Designing a small binder for a T9SS sorting domain protein

The target is a T9SS type A sorting domain-containing protein from Flavobacteriaceae, possibly just one domain of it.

Target sequence: MKTLFLIFFLLATCHTAVSQSNDPNRDIETKSVFKCHPNPVENDLFIVGTHKIKSVEFIDVLGKRAAIYLFNKSIIKLDVSYLKSGIYLLQVIDENNKVETKKLVVK

The site lies mostly on beta strands, where the target's hydrophobic Phe46, Val48 and Ile75 are accompanied by Lys35, Cys36, His37, Asp44 and Lys77. Its loops add Thr50 and Lys73.

The starting design is a helical minibinder of 88 residues: SEEKLQEELLLEAVMRILERAGVGDDDDKMIRVLAQTSKQLDRYRKTDDPEVKREAVRDLRNYLKEELAGLEEAVEEIIEEFEKVIAQ

A model of the two together, with the target as the first chain:
Amino acid sequence: MKTLFLIFFLLATCHTAVSQSNDPNRDIETKSVFKCHPNPVENDLFIVGTHKIKSVEFIDVLGKRAAIYLFNKSIIKLDVSYLKSGIYLLQVIDENNKVETKKLVVK
Amino acid sequence: SEEKLQEELLLEAVMRILERAGVGDDDDKMIRVLAQTSKQLDRYRKTDDPEVKREAVRDLRNYLKEELAGLEEAVEEIIEEFEKVIAQ
């Protein structure tokens, strides 16, 4: 009987038994709060949250609030055709109070 | 309004269909499908012309067949949900 088979068998068994744990670095990795489409946008903006969205805020280039909306849902359709063409910061807060800001171009 | 609630329920159903079909990790595809579904519902509702109404359903089906190639059950499920909404 070859000692290599015994060593290989023990390594395979240890590997299988040890590989039960989650990788905590992948579990801790920051997930996006939301995605939006389209960008640039003309009329209807879709905002999809990873969790339920509490608020959506549009901030213009002067740092002023152009609009704010309150929600309790994860799929949002907004008509933004009333906004002047330009660059905005789109700030979203979800139900877990996580905040994310993305650049939005309104055509 | 009742029409906005119907659309919200439709889009939630479409999202669940896409998740079951294995599209849930493709956020860009998922949001594009939601947007196109909404677009064709708006087109269907804004017209009294039966030809334009038929085109909205046909265009949605054709879009879904291309975007969701290989997922024919998901395509048909989405169309069934869409047809339930427009029948109301």
């Amino acid at each position: 009987m070859k000692t290599l088979f015994l060593i290989f068998f023990l390594l395979a068994t240890c590997h299988t038994a040890v590989s039960q744990s989650n990788d905590p670095n992948r579990d801790i990795e920051t997930k996006s709060v939301f995605k939006c489409h389209p960008n640039p946008v003309e009329n209807d903006l879709f905002i999809v949250g990873t969790h339920k969205i509490k608020s959506v805020e549009f901030i213009d280039v002067l740092g002023k609030r152009a609009a704010i909306y309150l929600f309790n849902k994860s799929i949002i359709k907004l008509d933004v055709s009333y906004l002047k063409s330009g660059i905005y910061l789109l700030q979203v807060i979800d139900e877990n109070n996580k905040v994310e800001t993305k650049k939005l171009v309104v055509k | 309004s009742e029409e906005k609630l119907q659309e919200e329920l439709l889009l939630e159903a479409v999202m669940r269909i896409l998740e079951r079909a294995g599209v849930g990790d493709d956020d860009d595809k998922m949001i594009r499908v939601l947007a196109q579904t909404s677009k064709q519902l708006d087109r269907y509702r804004k017209t009294d012309d039966p030809e334009v109404k038929r085109e909205a359903v046909r265009d949605l089906r054709n879009y879904l067949k291309e975007e969701l190639a290989g997922l024919e059950e998901a395509v048909e499920e989405i169309i069934e949900e869409f047809e339930k909404v427009i029948a109301q």

Nothing here has been measured in an assay: all structures and effects on binding are computed. Each round mutates the current lead, meaning the best binder so far, beginning with the starting design.

1. Binder Ile86, in helix 4, has no lasting contact with the target. Imagine a version that differs only by I86V. How would its affinity compare? Prediction: Comparable, so the current lead stays. Valine makes no lasting contact either, which probably explains why one carbon fewer matters so little.

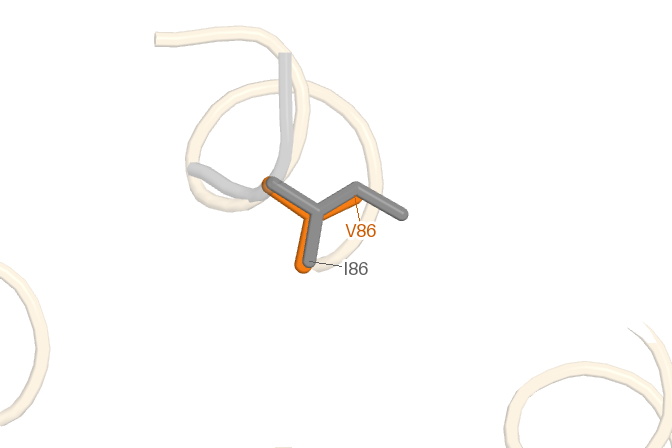
I86V, with no target residue near enough to draw; close-ups show the old side chain in gray, the new in orange and target residues in blue. Dashes in these pictures mark polar contacts in a single prediction; the discussion ignores those that don't recur across predictions.

2. Binder Leu11, in helix 1, rests against target Ile75. Would the L11K variant be a stronger or a weaker candidate? Prediction: Far weaker, it seems, and it is dropped. The variant cannot be placed reliably on the target. A likely reason is that lysine brings a charge, which prefers water, to a contact between two hydrophobic side chains.

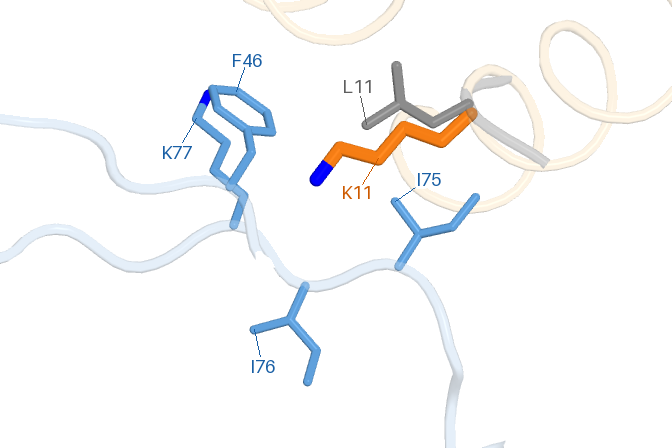
L11K laid onto the earlier design's pose, with target Phe46, Ile75, Ile76 and Lys77.

3. Binder Asp42, in helix 2, forms a salt bridge with target Lys77 but also lies near the negative target Asp44. How is binding affected by D42A? Prediction: Negatively, so aspartate stays. No dependable bound arrangement emerges. Alanine removes both an attraction and a possible repulsion, and the result suggests that the attraction is worth more.

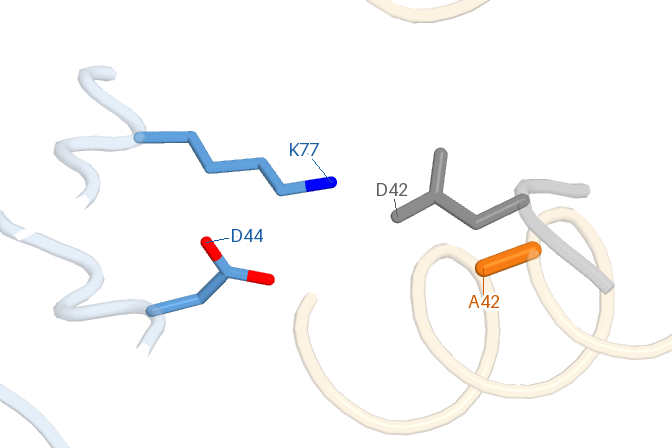
D42A beside target Asp44 and Lys77.

4. Binder Leu34, in helix 2, only grazes target Phe46, Val48 and Ile75. Is the L34F variant predicted to bind more strongly? Prediction: No, it appears to bind more weakly and is set aside. Its position on the target is uncertain. The rigid ring may need more room than the gap offers.

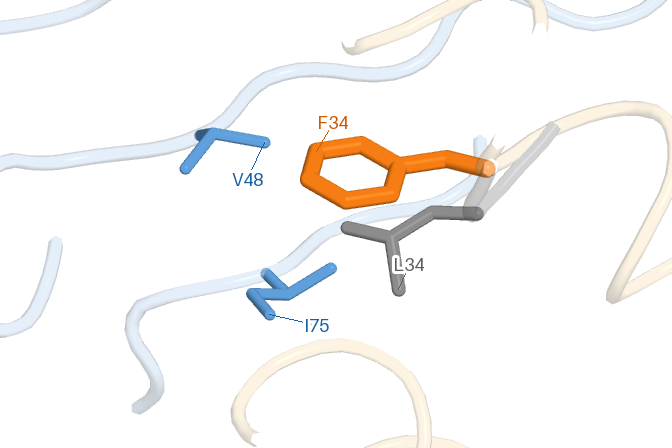
L34F with target Val48 and Ile75.

5. Binder Glu7, in helix 1, lies against target Lys77 and pairs with its charge. Does E7L hurt binding? Prediction: Yes, it hurts, and glutamate is retained. The modelled complex is too uncertain to assign contacts. Leucine could touch the hydrocarbon stem of a lysine but cannot form a salt bridge, which is the probable cost.

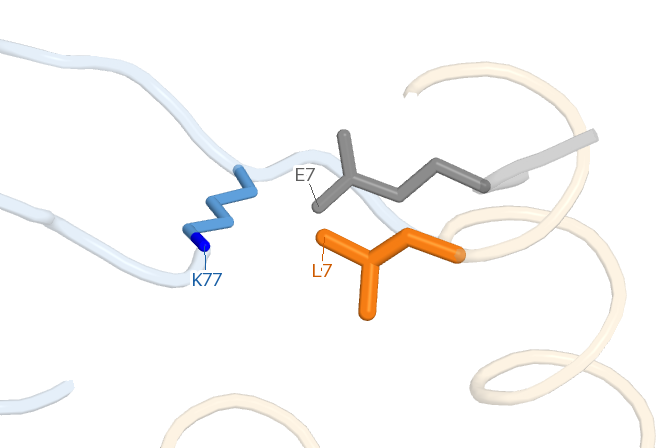
E7L next to target Lys77.

6. In helix 2, binder Ile31 sits among target Lys35, Cys36, His37, Phe46 and Val48, while binder Leu34 skims the hydrophobic patch. Imagine a version carrying I31L and L34T. How would its affinity compare? Prediction: Lower, and neither mutation is kept. No binding mode is well defined. Altered branching at position 31 or a shorter, more polar residue at 34 could be responsible, and this round cannot separate them.

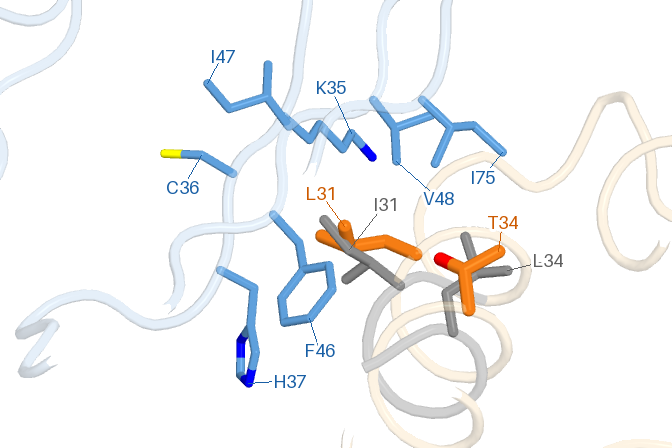
I31L and L34T with target Lys35, Cys36, His37, Phe46, Ile47, Val48 and Ile75.

7. Binder Asp26, in the loop before helix 2, has no persistent target contact. Would the D26E variant be a stronger or a weaker candidate? Prediction: Far stronger, it seems, and it becomes the current lead. Glu26 just brushes target Lys35, and binder Asp25 gains a backbone hydrogen bond to that lysine. The longer side chain may help the loop settle against the strand, since its own faint contact hardly explains so large a gain.

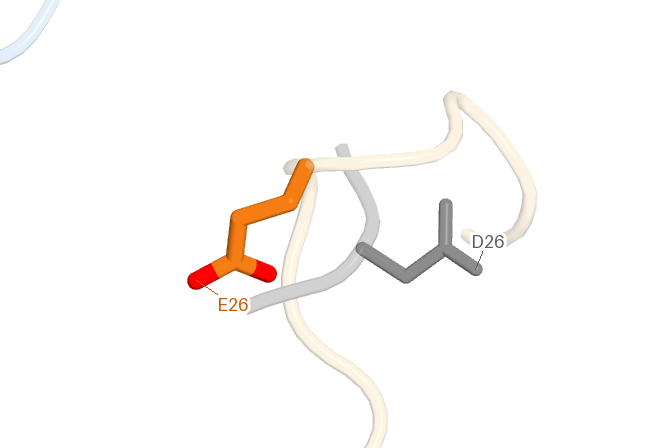
D26E, with the old binder laid onto the new pose and no target residue near enough to draw.

8. Binder Leu71 sits in a loop without any regular target contact. How is binding affected by L71H? Prediction: It isn't, really, and the current lead is unchanged. Histidine finds no partner on the target either, so its greater polarity probably has little bearing on the interface.

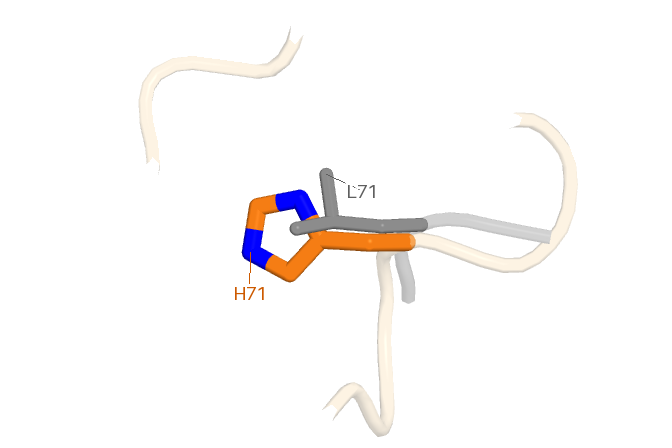
L71H, with no target residue close enough to show.

9. Binder Ile31 nestles against target Lys35, Cys36, His37, Phe46 and Val48. Is the I31F variant predicted to bind more strongly? Prediction: No, it appears to bind far more weakly and is discarded. Phenylalanine touches the same residues, but binder Leu11 parts from target Ile75, and target Lys35 loses both its backbone hydrogen bond with binder Asp25 and its salt bridge with binder Asp28. The bulky ring plausibly props the two surfaces apart.

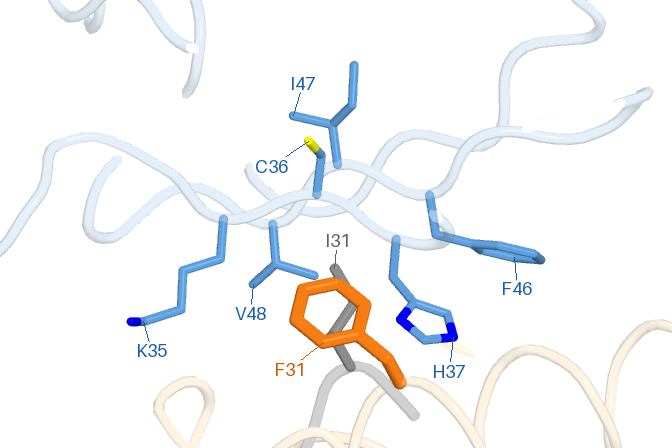
I31F among target Lys35, Cys36, His37, Phe46, Ile47 and Val48.

10. Binder Glu8, in helix 1, makes a salt bridge with target Lys73. Does E8L hurt binding? Prediction: Yes, badly, so glutamate stays. Leucine lies against Lys73 without matching its charge, and binder Leu34 loses the contact it has with target Ile75 in the current lead. The charge pair may help hold the neighbouring hydrophobic surfaces together.

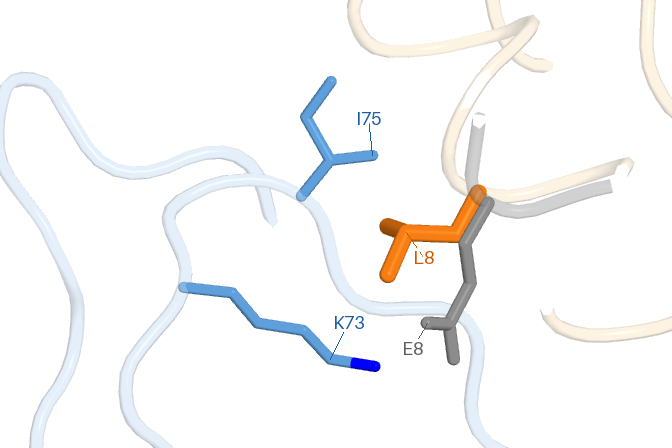
E8L with target Lys73 and Ile75.

11. In helix 2, binder Asp28 pairs with the charge of target Lys35, and binder Leu34 leans on target Ile75. Imagine a version with D28L and L34Y. How would its affinity compare? Prediction: Much lower, and both are dropped. The variant has no trustworthy placement. Leucine cannot keep the salt bridge and tyrosine may crowd the patch, so either or both could contribute.

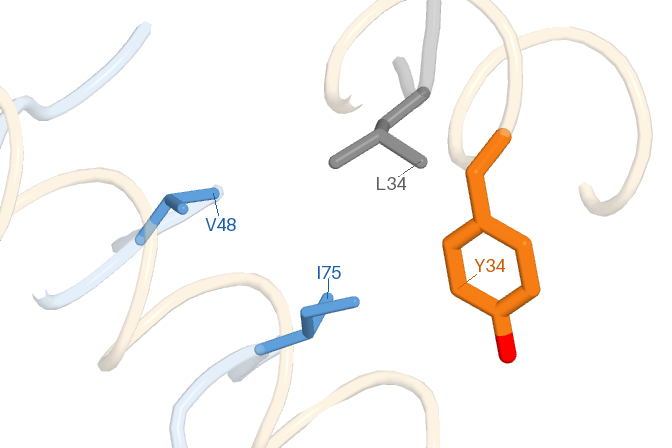
L34Y laid onto the earlier design's pose, with target Val48 and Ile75.

12. Binder Met15, in helix 1, touches target Ile75, while binder Asp28 bridges to target Lys35. Would a variant with M15F and D28W be a stronger or a weaker candidate? Prediction: Much weaker, it seems, and it is not kept. Phe15 reaches target Val48 as well as Ile75, and Trp28 lies on Lys35 with no salt bridge. Binder Leu11 loses target Ile75, and binder Arg32 loses target His37. The added bulk may unseat the binder, though neither mutation can be blamed alone.

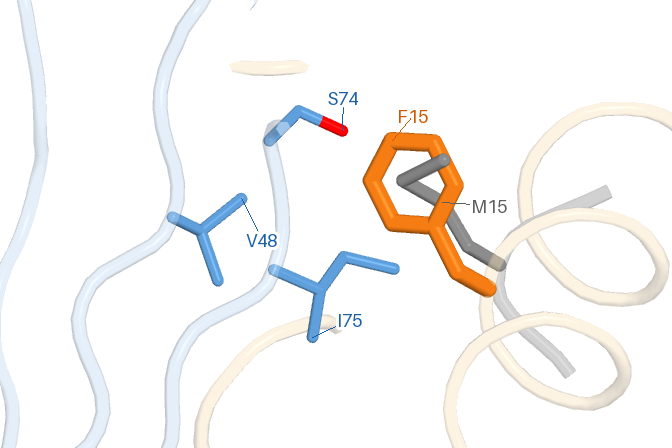
M15F with target Val48, Ser74 and Ile75.

13. With Glu26 now in the binder, its Leu34 rests on target Ile75. How is binding affected by L34F in this setting? Prediction: Very negatively, so leucine remains. The ring contacts target Val48 and Ile75, and these contacts alone do not explain the loss. Taken with round 4, the result suggests that an aromatic ring fits this space poorly.

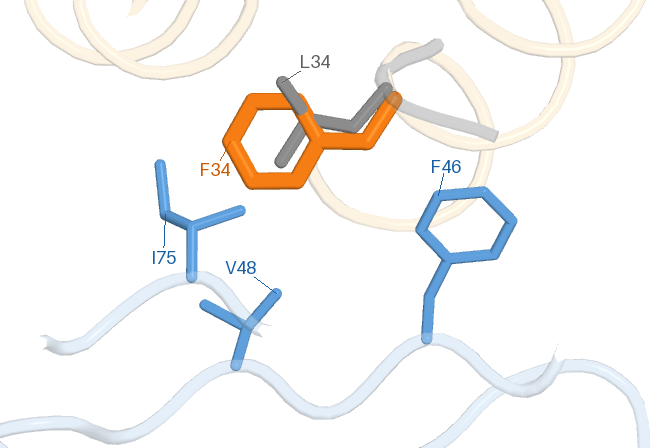
L34F with target Phe46, Val48 and Ile75.

14. In helix 2, binder Ile31 meets target Lys35, Cys36, His37, Phe46 and Val48, and binder Arg32 lies against target His37. Is a variant with I31V and R32I predicted to bind more strongly? Prediction: Yes, it appears so, and both mutations enter the current lead. Each new residue keeps its predecessor's partners. Binder Asp25 gains contact with target Lys31 and a hydrogen bond to target Thr50, while binder Asp28 loses its salt bridge. Smaller side chains may let the loop approach more closely, but the credit belongs to the pair.

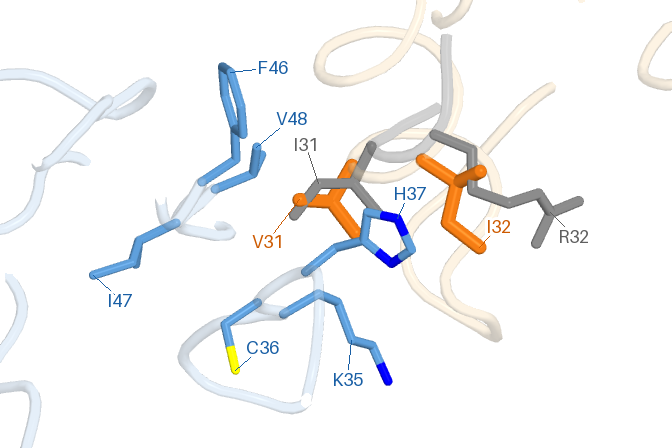
I31V and R32I with target Lys35, Cys36, His37, Phe46, Ile47 and Val48.

15. Binder Met15 still rests on target Ile75. Does M15E hurt binding? Prediction: No, binding is essentially unchanged, and the current lead keeps methionine. Glutamate also touches Ile75, probably through its hydrocarbon stem, leaving its charge in water. This position may be more exposed than binder position 11.

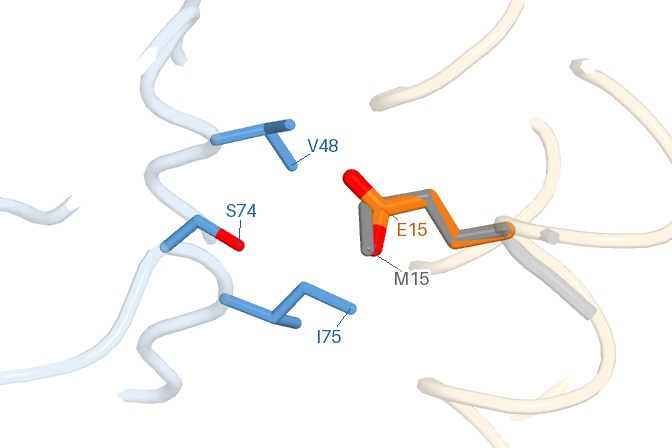
M15E with target Val48, Ser74 and Ile75.

16. Binder Met15 contacts target Ile75, and binder Ile32 contacts target His37. Imagine a version with M15F and I32N. How would its affinity compare? Prediction: Far lower, so neither is carried forward. Phe15 spans target Val48 and Ile75, Asn32 hydrogen-bonds to His37, and binder Ala35 also reaches that histidine. The added contacts do not account for the drop. Phe15 is a suspect, as in round 12, but it is never tested alone.

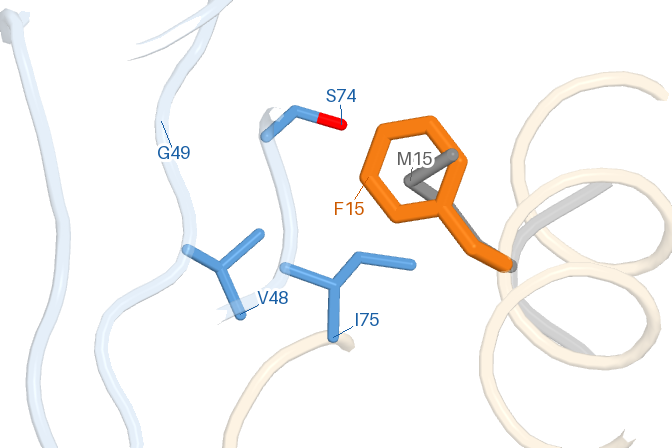
M15F with target Val48, Gly49, Ser74 and Ile75.

17. Binder Glu8 retains its salt bridge with target Lys73. Would the E8W variant be a stronger or a weaker candidate? Prediction: Weaker, it seems, and glutamate stays. Tryptophan lies against the lysine, as leucine does in round 10. Both results suggest that nonpolar contact is a poor substitute for an opposite charge here.

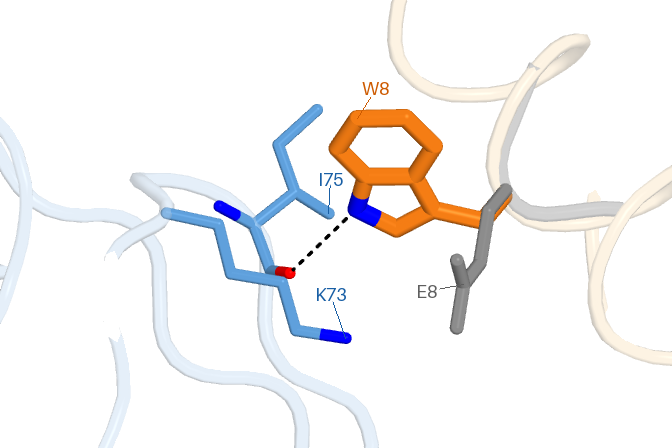
E8W with target Lys73 and Ile75.

18. Binder Glu12, in helix 1, makes only glancing contact with target Ile75. How is binding affected by E12L? Prediction: Negatively, and the mutation is dropped. Leucine makes fuller contact with Ile75, which leaves the loss unexplained. One possibility is that glutamate offers a general attraction to this lysine-rich site.

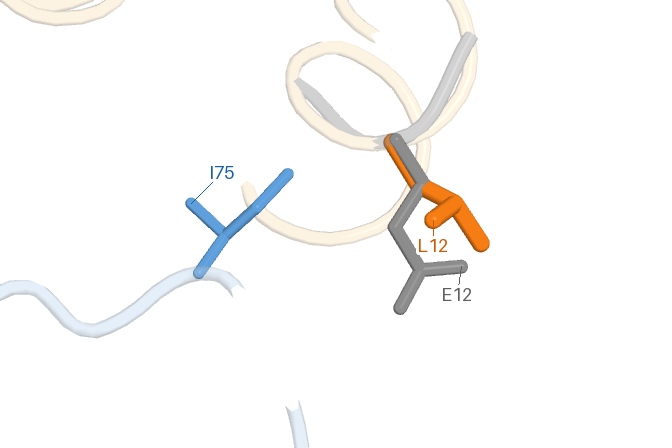
E12L beside target Ile75.

19. Binder Asp25, in the loop, touches target Lys31 and has a backbone hydrogen bond to target Lys35 and another hydrogen bond to target Thr50. Is the D25P variant predicted to bind more strongly? Prediction: Yes, it appears to, and it becomes the current lead. Proline trades those interactions for packing against Thr50, and binder Asp28 regains its salt bridge with Lys35. Because proline restricts the backbone, it may hold the loop in a shape suited to binding.

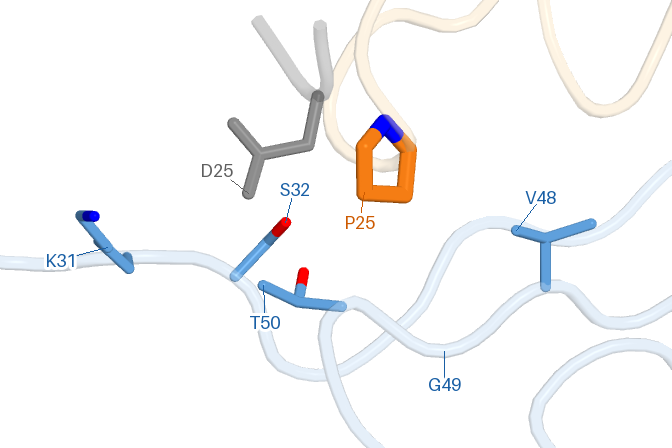
D25P with target Lys31, Ser32, Val48, Gly49 and Thr50.

The best design overall carries D25P, D26E, I31V and R32I. It is predicted to bind far better than the start, and its interface is modelled with confidence.

Final sequence: SEEKLQEELLLEAVMRILERAGVGPEDDKMVIVLAQTSKQLDRYRKTDDPEVKREAVRDLRNYLKEELAGLEEAVEEIIEEFEKVIAQ

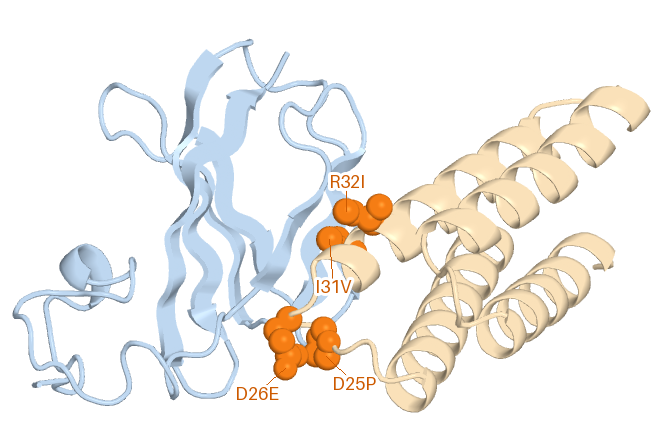
The final complex, with the target pale blue, the binder pale orange and side chains that differ from the start as orange spheres.

The predictions favor a hydrophobic centre built from modestly sized side chains. Binder Val31 fits among target Lys35, Cys36, His37, Phe46 and Val48, with binder Ile32 on His37, and these two are supported only as a pair. Binder Leu11 and Leu34 cover target Ile75, helped by Met15, where glutamate also serves. The binder's small Ala35 and Ser38 lie on target Phe46, with Ser38 also hydrogen-bonding to target Lys77, though neither is varied.

Around that centre, the predictions favor acidic residues facing the target's lysines: binder Glu7 and Asp42 for Lys77, and Glu8 for Lys73. Binder Asp28 pairs with target Lys35, but its value is less certain, since round 14 improves without that bridge. In the binder's loop, Pro25 and Glu26 are preferred, probably for their effect on its shape.

The changes to avoid are lysine at binder position 11, aromatic rings at 31 or 34 and possibly 15, and nonpolar replacements for the acids at 7, 8, 12 and 42. On this target, a side chain that touches more of the surface often lowers predicted affinity, so judge each mutation by the fit of the whole interface.